Minibinder design against a Treponema YokE-like PH domain-containing protein

Target sequence: MNEERKQFFIELEKKIGDAVEELEFVCINADKKTYAALSLVSSRSELWGLLVFCAHGLYFYVSPSENFMAQMFREMTHGKKPSEQLIDFGRIEAFETELPPKKWYNIFFTDVKHRVDASFALEKNRYYFTMTTLAPAAGVQERIQKKLRGISAST

Starting binder: MEKYSNMPLRILKFAVEEVIELKKKGKISKGKALKLIMSALAQYGDDDPEEAKKLYREVKEKLLKE

Modelled complex:
């Protein structure tokens, strides 16, 4: 880990207010309704960010992605500029992750080794999204579930 | 060090660096690496499109080298 990444780690811990244990780069793929349900702003179906495993929480950290039209509407309505987004995944209701189904055609496509399927509940609805992981998906999915169980046990 | 106040852009640059390393290690194909990098740089381009284009050219050249 070089000095630039060490400084980033320090700044991130200060921003979260919780000790950072692990970081995973992920790209979320979701529709607009699902991003809104996650309280995320994205003008694209794909949204890169950082999955942050902390001592007491599980967070997704990304800046809001605003295109020019969204920025104009926000400014015209005197809305506050979106700040960087830190979403507490540990507080999401019925947050579930699973590995993609093991079908014969999935074995030939390396994408499934780096994909985690996710879903959650909000106000009687269930929303679905996927995460592309740079680390092997099985390990990332296991760590997500272990962290979610740990957070649930301590409440 | 002076320009590290923009944390989200640093995340995208770090992700691109990690994808390049995965390709170098043979963990992902060149085509997959390029797709992932294009996705991250498209997001980068929302804030700084000229730097995103520059980074894309540099990364494409790195991926063409073995």
């Amino acid at each position: 880990m070089n000095e630039e990444r060490k400084q980033f780690f320090i700044e991130l811990e200060k921003k979260i207010g919780d000790a950072v244990e692990e970081l995973e780069f992920v790209c979320i793929n979701a529709d607009k309704k699902t991003y809104a349900a996650l309280s995320l702003v994205s003008s694209r179906s794909e949204l890169w960010g950082l999955l942050v495993f902390c001592a007491h929480g599980l967070y997704f950290y990304v800046s809001p992605s605003e295109n020019f039209m969204a920025q104009m509407f926000r400014e015209m309505t005197h809305g506050k500029k979106p700040s960087e987004q830190l979403i507490d995944f540990g507080r999401i209701e019925a947050f579930e992750t699973e590995l993609p189904p093991k079908k014969w055609y999935n074995i030939f496509f390396t994408d499934v080794k780096h994909r985690v399927d996710a879903s959650f509940a909000l106000e009687k609805n269930r929303y679905y999204f996927t995460m592309t992981t740079l680390a092997p998906a099985a390990g990332v999915q296991e760590r997500i579930q272990k962290k979610l169980r740990g957070i649930s046990a301590s409440t | 060090m002076e320009k590290y106040s923009n944390m989200p852009l640093r995340i995208l640059k770090f992700a691109v660096e990690e994808v390049i390393e995965l390709k170098k290690k043979g963990k992902i194909s060149k085509g997959k690496a390029l797709k992932l990098i294009m996705s991250a740089l498209a997001q980068y381009g929302d804030d700084d499109p000229e730097e995103a284009k520059k980074l894309y050219r540099e990364v494409k050249e790195k991926l063409l080298k073995e």

The site centred on target F8, F25, W48 and L134, with charged residues such as E11, K15, R44 and D111 around them. The starting binder laid helix 1 across this hydrophobic surface and set helix 2 against target W48. All structures here were computed, and every gain, loss or tie is an estimate rather than a measurement. Edits refer to binder positions, and each variant was compared with the parent sequence, the best design up to that point.

1. Q43->S + D46->F was predicted to bind far worse. In helix 2, Q43 had hydrogen-bonded to the backbone of target W48, while D46 in the next loop had paired with target R44 and S65. Serine is shorter and phenylalanine cannot form a salt bridge, but the variant could not be placed reliably, so its contacts were unknown.

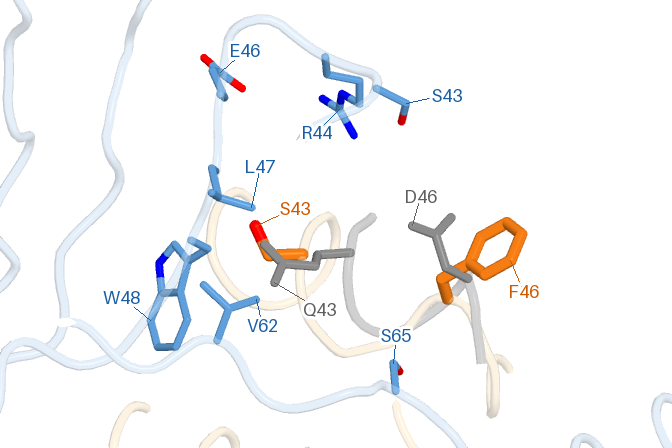
Q43->S + D46->F near target R44, W48 and S65, with old side chains gray, new ones orange and target residues blue. These views use one predicted model apiece and draw its polar contacts as dashes; some don't hold up in repeat predictions, and the text doesn't count them.

2. E18->Q + A42->Q left predicted binding about the same. Q18 in helix 1 still touched target L134 and added a hydrogen bond to target E24. Q42 in helix 2 bonded to target R44, as the alanine backbone had. The binder shifted, trading some contacts for others, and the parent sequence was kept.

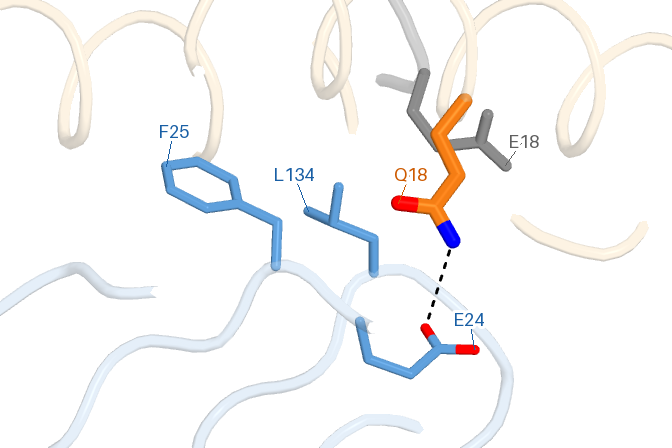
E18->Q beside target E24, F25 and L134.

3. M7->W + A15->P was expected to be a weaker binder. M7 in helix 1 had nestled among target F8, E11, L12, K15 and Y61; the rigid tryptophan kept only F8 and E11 and added P64 as the binder moved. P15 retained alanine's contacts with target F25 and W48, but proline may have strained the helix.

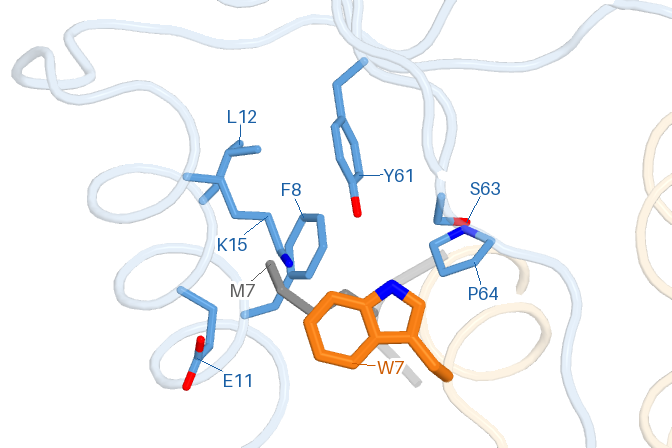
M7->W among target F8, E11, K15, Y61 and P64.

4. For M7->E + L36->F + D46->P, the predicted effect was positive. In a shifted pose, E7 formed a salt bridge with target K15 and hydrogen bonds to target Y61 and S63, despite the nearby acidic E11 and E84. In helix 2, L36 had touched only target W48, whereas the larger F36 also reached H114, T132 and L134. P46 gave up the bonds to target R44 and S65, a loss the combination evidently tolerated. All three edits entered the parent sequence.

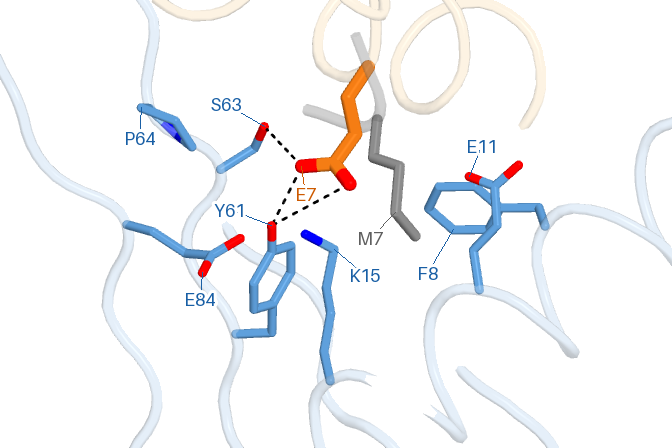
M7->E with target F8, K15, Y61, S63 and E84.

5. E7->Q + K32->E + F36->L was expected to be a much weaker binder, and no dependable pose emerged. The edits removed the charge facing target K15, reversed the helix 2 charge that had paired with target D111, and shrank the side chain spanning target W48 and L134. Any of these could have contributed.

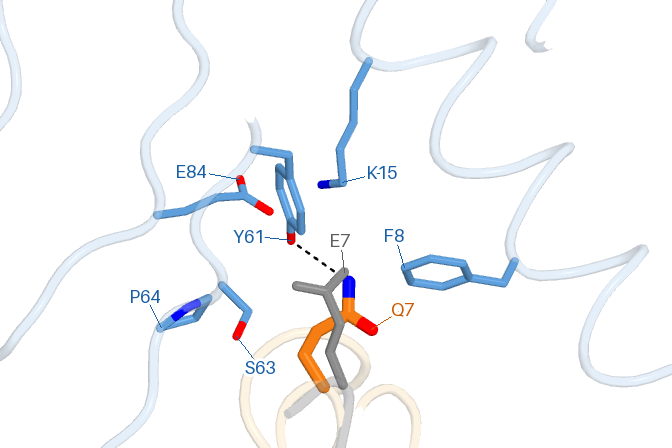
E7->Q near target K15, Y61 and S63.

6. I28->L + D47->K was predicted to bind better. L28, in the loop after helix 1, rested on target H114 as isoleucine had. In the loop after helix 2, D47 had only grazed target E66, N67 and F68, whereas K47 made a backbone-to-backbone hydrogen bond with F68. Since that bond did not involve the lysine's charge, a change in loop placement may have helped. Both edits were carried forward.

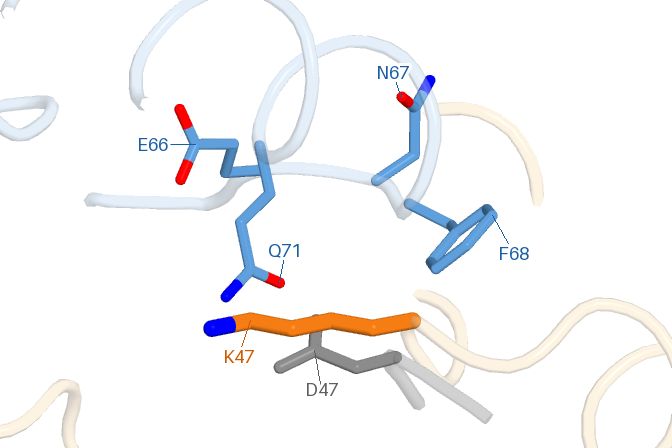
D47->K beside target E66, N67 and F68.

7. The predicted effect of E7->D + E18->L was negative. Aspartate kept the charge but, one carbon shorter, lost the bonds to target K15 and Y61 and only brushed S63. L18 stayed on target L134 and removed an acid from beside target E24. That relief looked favorable, so lost reach at position 7 was the likelier cause.

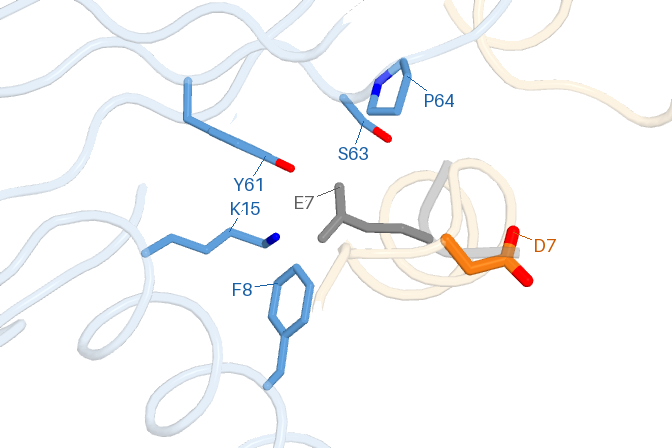
E7->D near target K15, Y61 and S63.

8. A15->I + L22->Y was predicted to bind worse. Both helix 1 side chains touched more of the target: I15 added W48 and L134 to F25, and Y22 added P136 to L134 and A135. Elsewhere, binder E18 left target L134 and binder K27 left target P136. The extra bulk may have displaced its neighbors, though the contacts did not settle the cause.

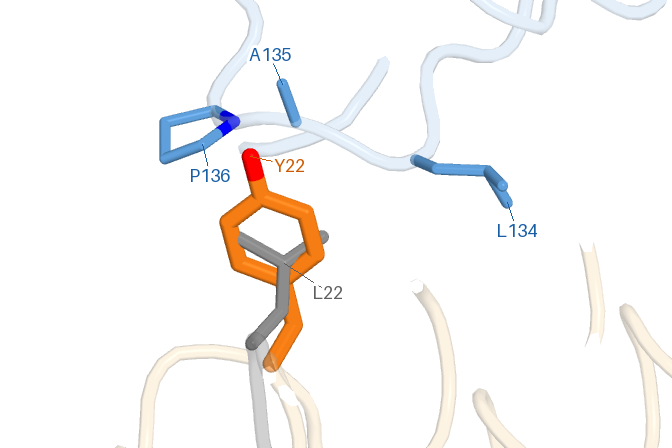
L22->Y against target L134, A135 and P136.

9. L22->Y + K27->Q + E58->L also had a negative predicted effect. Y22 again extended to target P136, and binder E18 again lost target L134. Q27 in the loop stayed on target P136 and added a backbone hydrogen bond to target H114. Position 58 in helix 3 lay outside the interface throughout. Tyrosine, shared with the previous variant, was the main suspect.

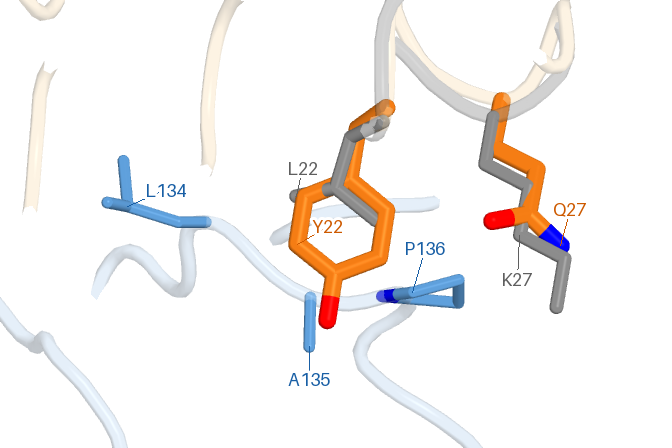
L22->Y + K27->Q near target L134, A135 and P136.

10. E7->S + E18->K was expected to be a weaker binder. The small, neutral S7 lost the bonds to target K15 and Y61 and hardly met S63. K18 lay on target L134 but formed no salt bridge with target E24, so the charge reversal apparently offered little in return.

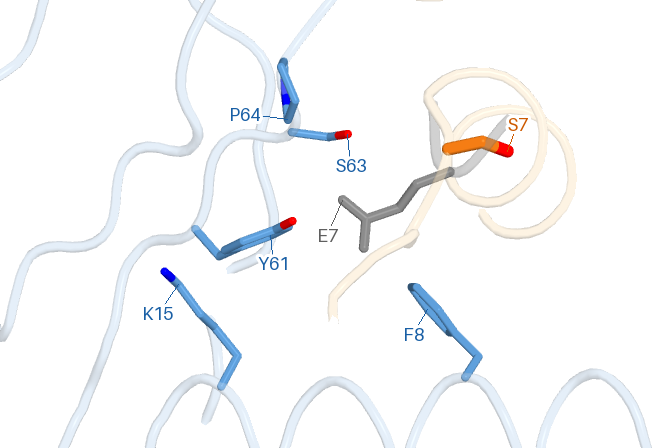
E7->S near target K15, Y61 and S63.

11. L22->V + K47->Q was predicted to bind worse. The shorter valine only skimmed target L134 and A135, where leucine had packed. Q47 exchanged the backbone bond with target F68 for a bond to the E66 backbone and contact with N67. Binder F36 also lost target W48, suggesting that the fit had loosened beyond the edited positions.

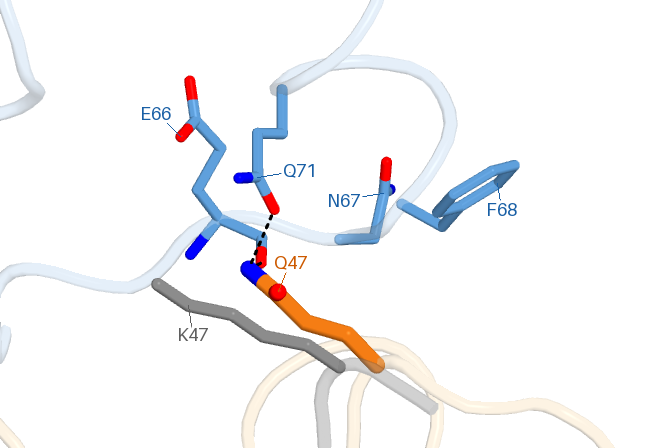
K47->Q beside target E66, N67 and F68.

12. A15->M + K32->N was expected to be a stronger binder. Alanine had touched only target F25, while M15 also reached W48 and L134. Isoleucine had reached the same three, but flexible, unbranched methionine may have fitted them more easily. N32 kept lysine's contact with target D111 and hydrogen-bonded to the backbone of target T110. The pair joined the parent sequence, their separate contributions unresolved.

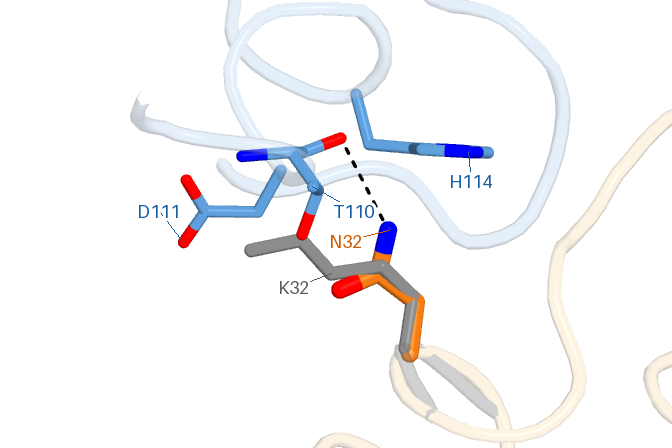
K32->N with target T110, D111 and H114.

13. With A40->M + Y44->P, the predicted effect was negative. Both edits lay in helix 2. M40 met only target W48, as alanine had. Y44 had packed against that tryptophan and hydrogen-bonded to its backbone; P44 did neither and touched target N67 instead. Binder Q43 also lost its bond to target S65, perhaps because proline disturbed the helix.

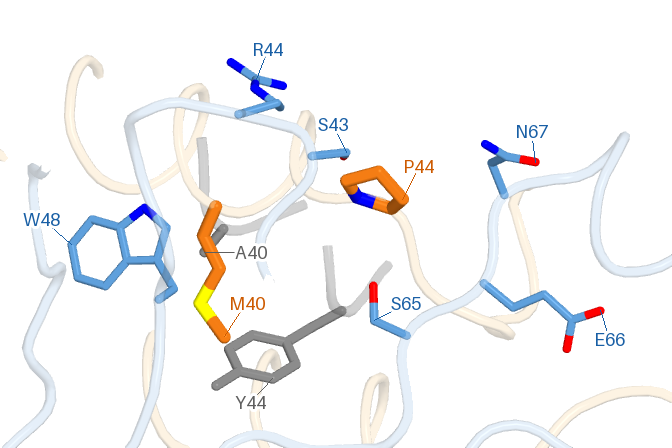
Y44->P + A40->M near target W48, S65 and N67, with the old binder overlaid on the new pose.

14. M15->W + K27->P + L28->I was predicted to bind far worse. Each kept its target partners: F25, W48 and L134 for W15, P136 for P27, and H114 for I28. However, binder I11 and F14 both came away from target F25. The tryptophan may have wedged helix 1 off the surface, or the proline may have constrained the loop.

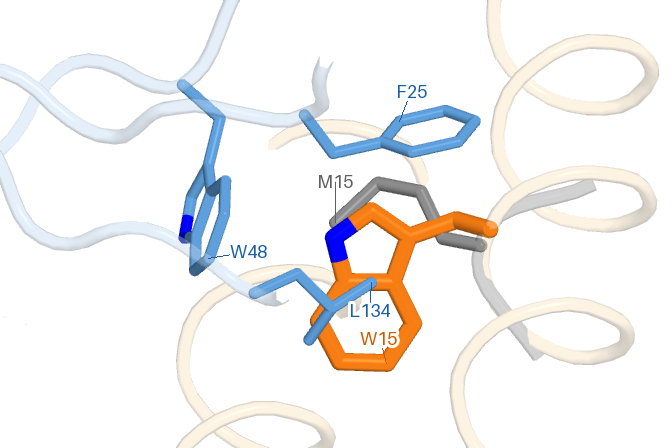
M15->W among target F25, W48 and L134.

15. E2->N + E7->R + Q43->H had a strongly negative predicted effect. Near the binder's N terminus, N2 lost the salt bridge to target K81. R7 paired with target E11 and E84, but put a positive charge beside K15 and lost the hydrogen bond to S63. H43 still touched target W48, without glutamine's bonds to W48 and S65. The new salt bridges apparently could not offset these losses.

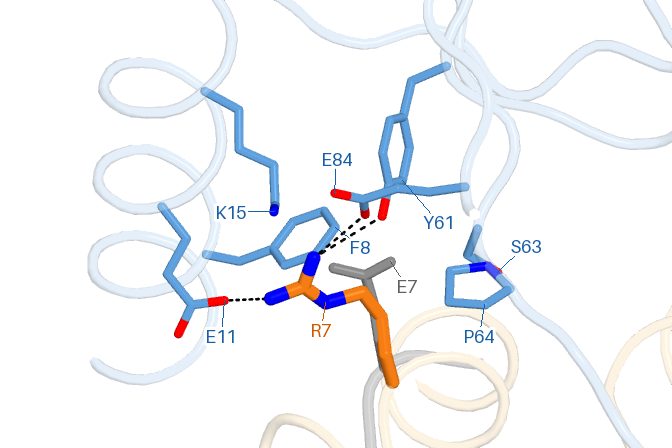
E7->R among target E11, K15, Y61, S63 and E84.

16. For I20->V + K27->Q, the predicted effect was neutral. Position 20 in helix 1 stayed clear of the target, and Q27 lay against target P136 as lysine had. This tolerance of Q27 added to the suspicion of Y22 in variant 9. The parent sequence was kept.

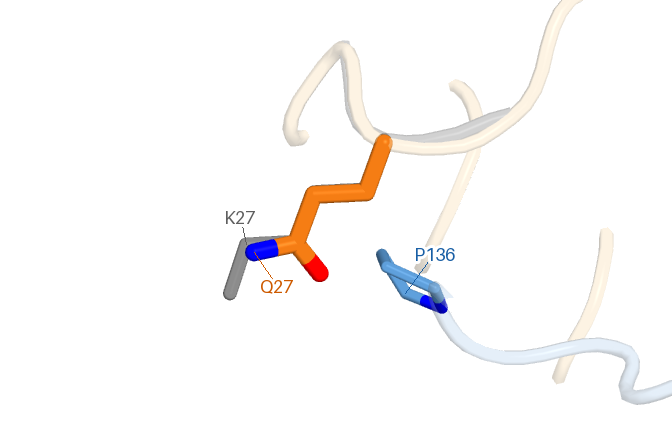
K27->Q beside target P136.

The best design was variant 12, carrying M7->E + A15->M + I28->L + K32->N + L36->F + D46->P + D47->K. It had a confidently modelled interface and was predicted to bind far better than the starting binder.

Final sequence: MEKYSNEPLRILKFMVEEVIELKKKGKLSKGNALKFIMSALAQYGPKDPEEAKKLYREVKEKLLKE

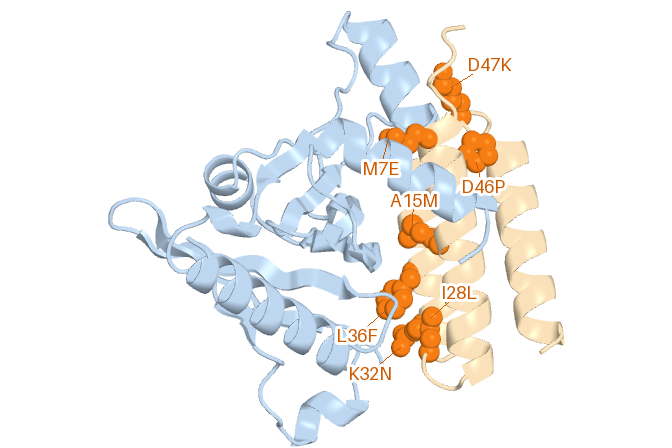
The whole final complex, with the target pale blue, the binder pale orange and side chains changed from the start as orange spheres.

The predictions favored a closely fitted hydrophobic core, though grouped edits left each residue's role an inference. Binder I11 and F14 covered target F8 and F25, flexible M15 and aromatic F36 spanned target W48 and L134, and medium-sized L22 met target L134 and A135. Around this core, they favored polar groups with the right reach: glutamate at 7 for target K15, Y61 and S63, Q43 and Y44 for the target W48 backbone, and N32 for the target T110 backbone. The K47 loop and binder E2, facing target K81, were also worth keeping.

The predictions argued against variants with a shortened or positive side chain at 7, tryptophan at 7 or 15, tyrosine or valine at 22, a replacement for Q43, or proline at helical positions 15 and 44. Glutamine was tolerated at 18, 27 and 42. Touching more target residues did not by itself improve predicted binding, particularly when neighboring side chains lost their own contacts.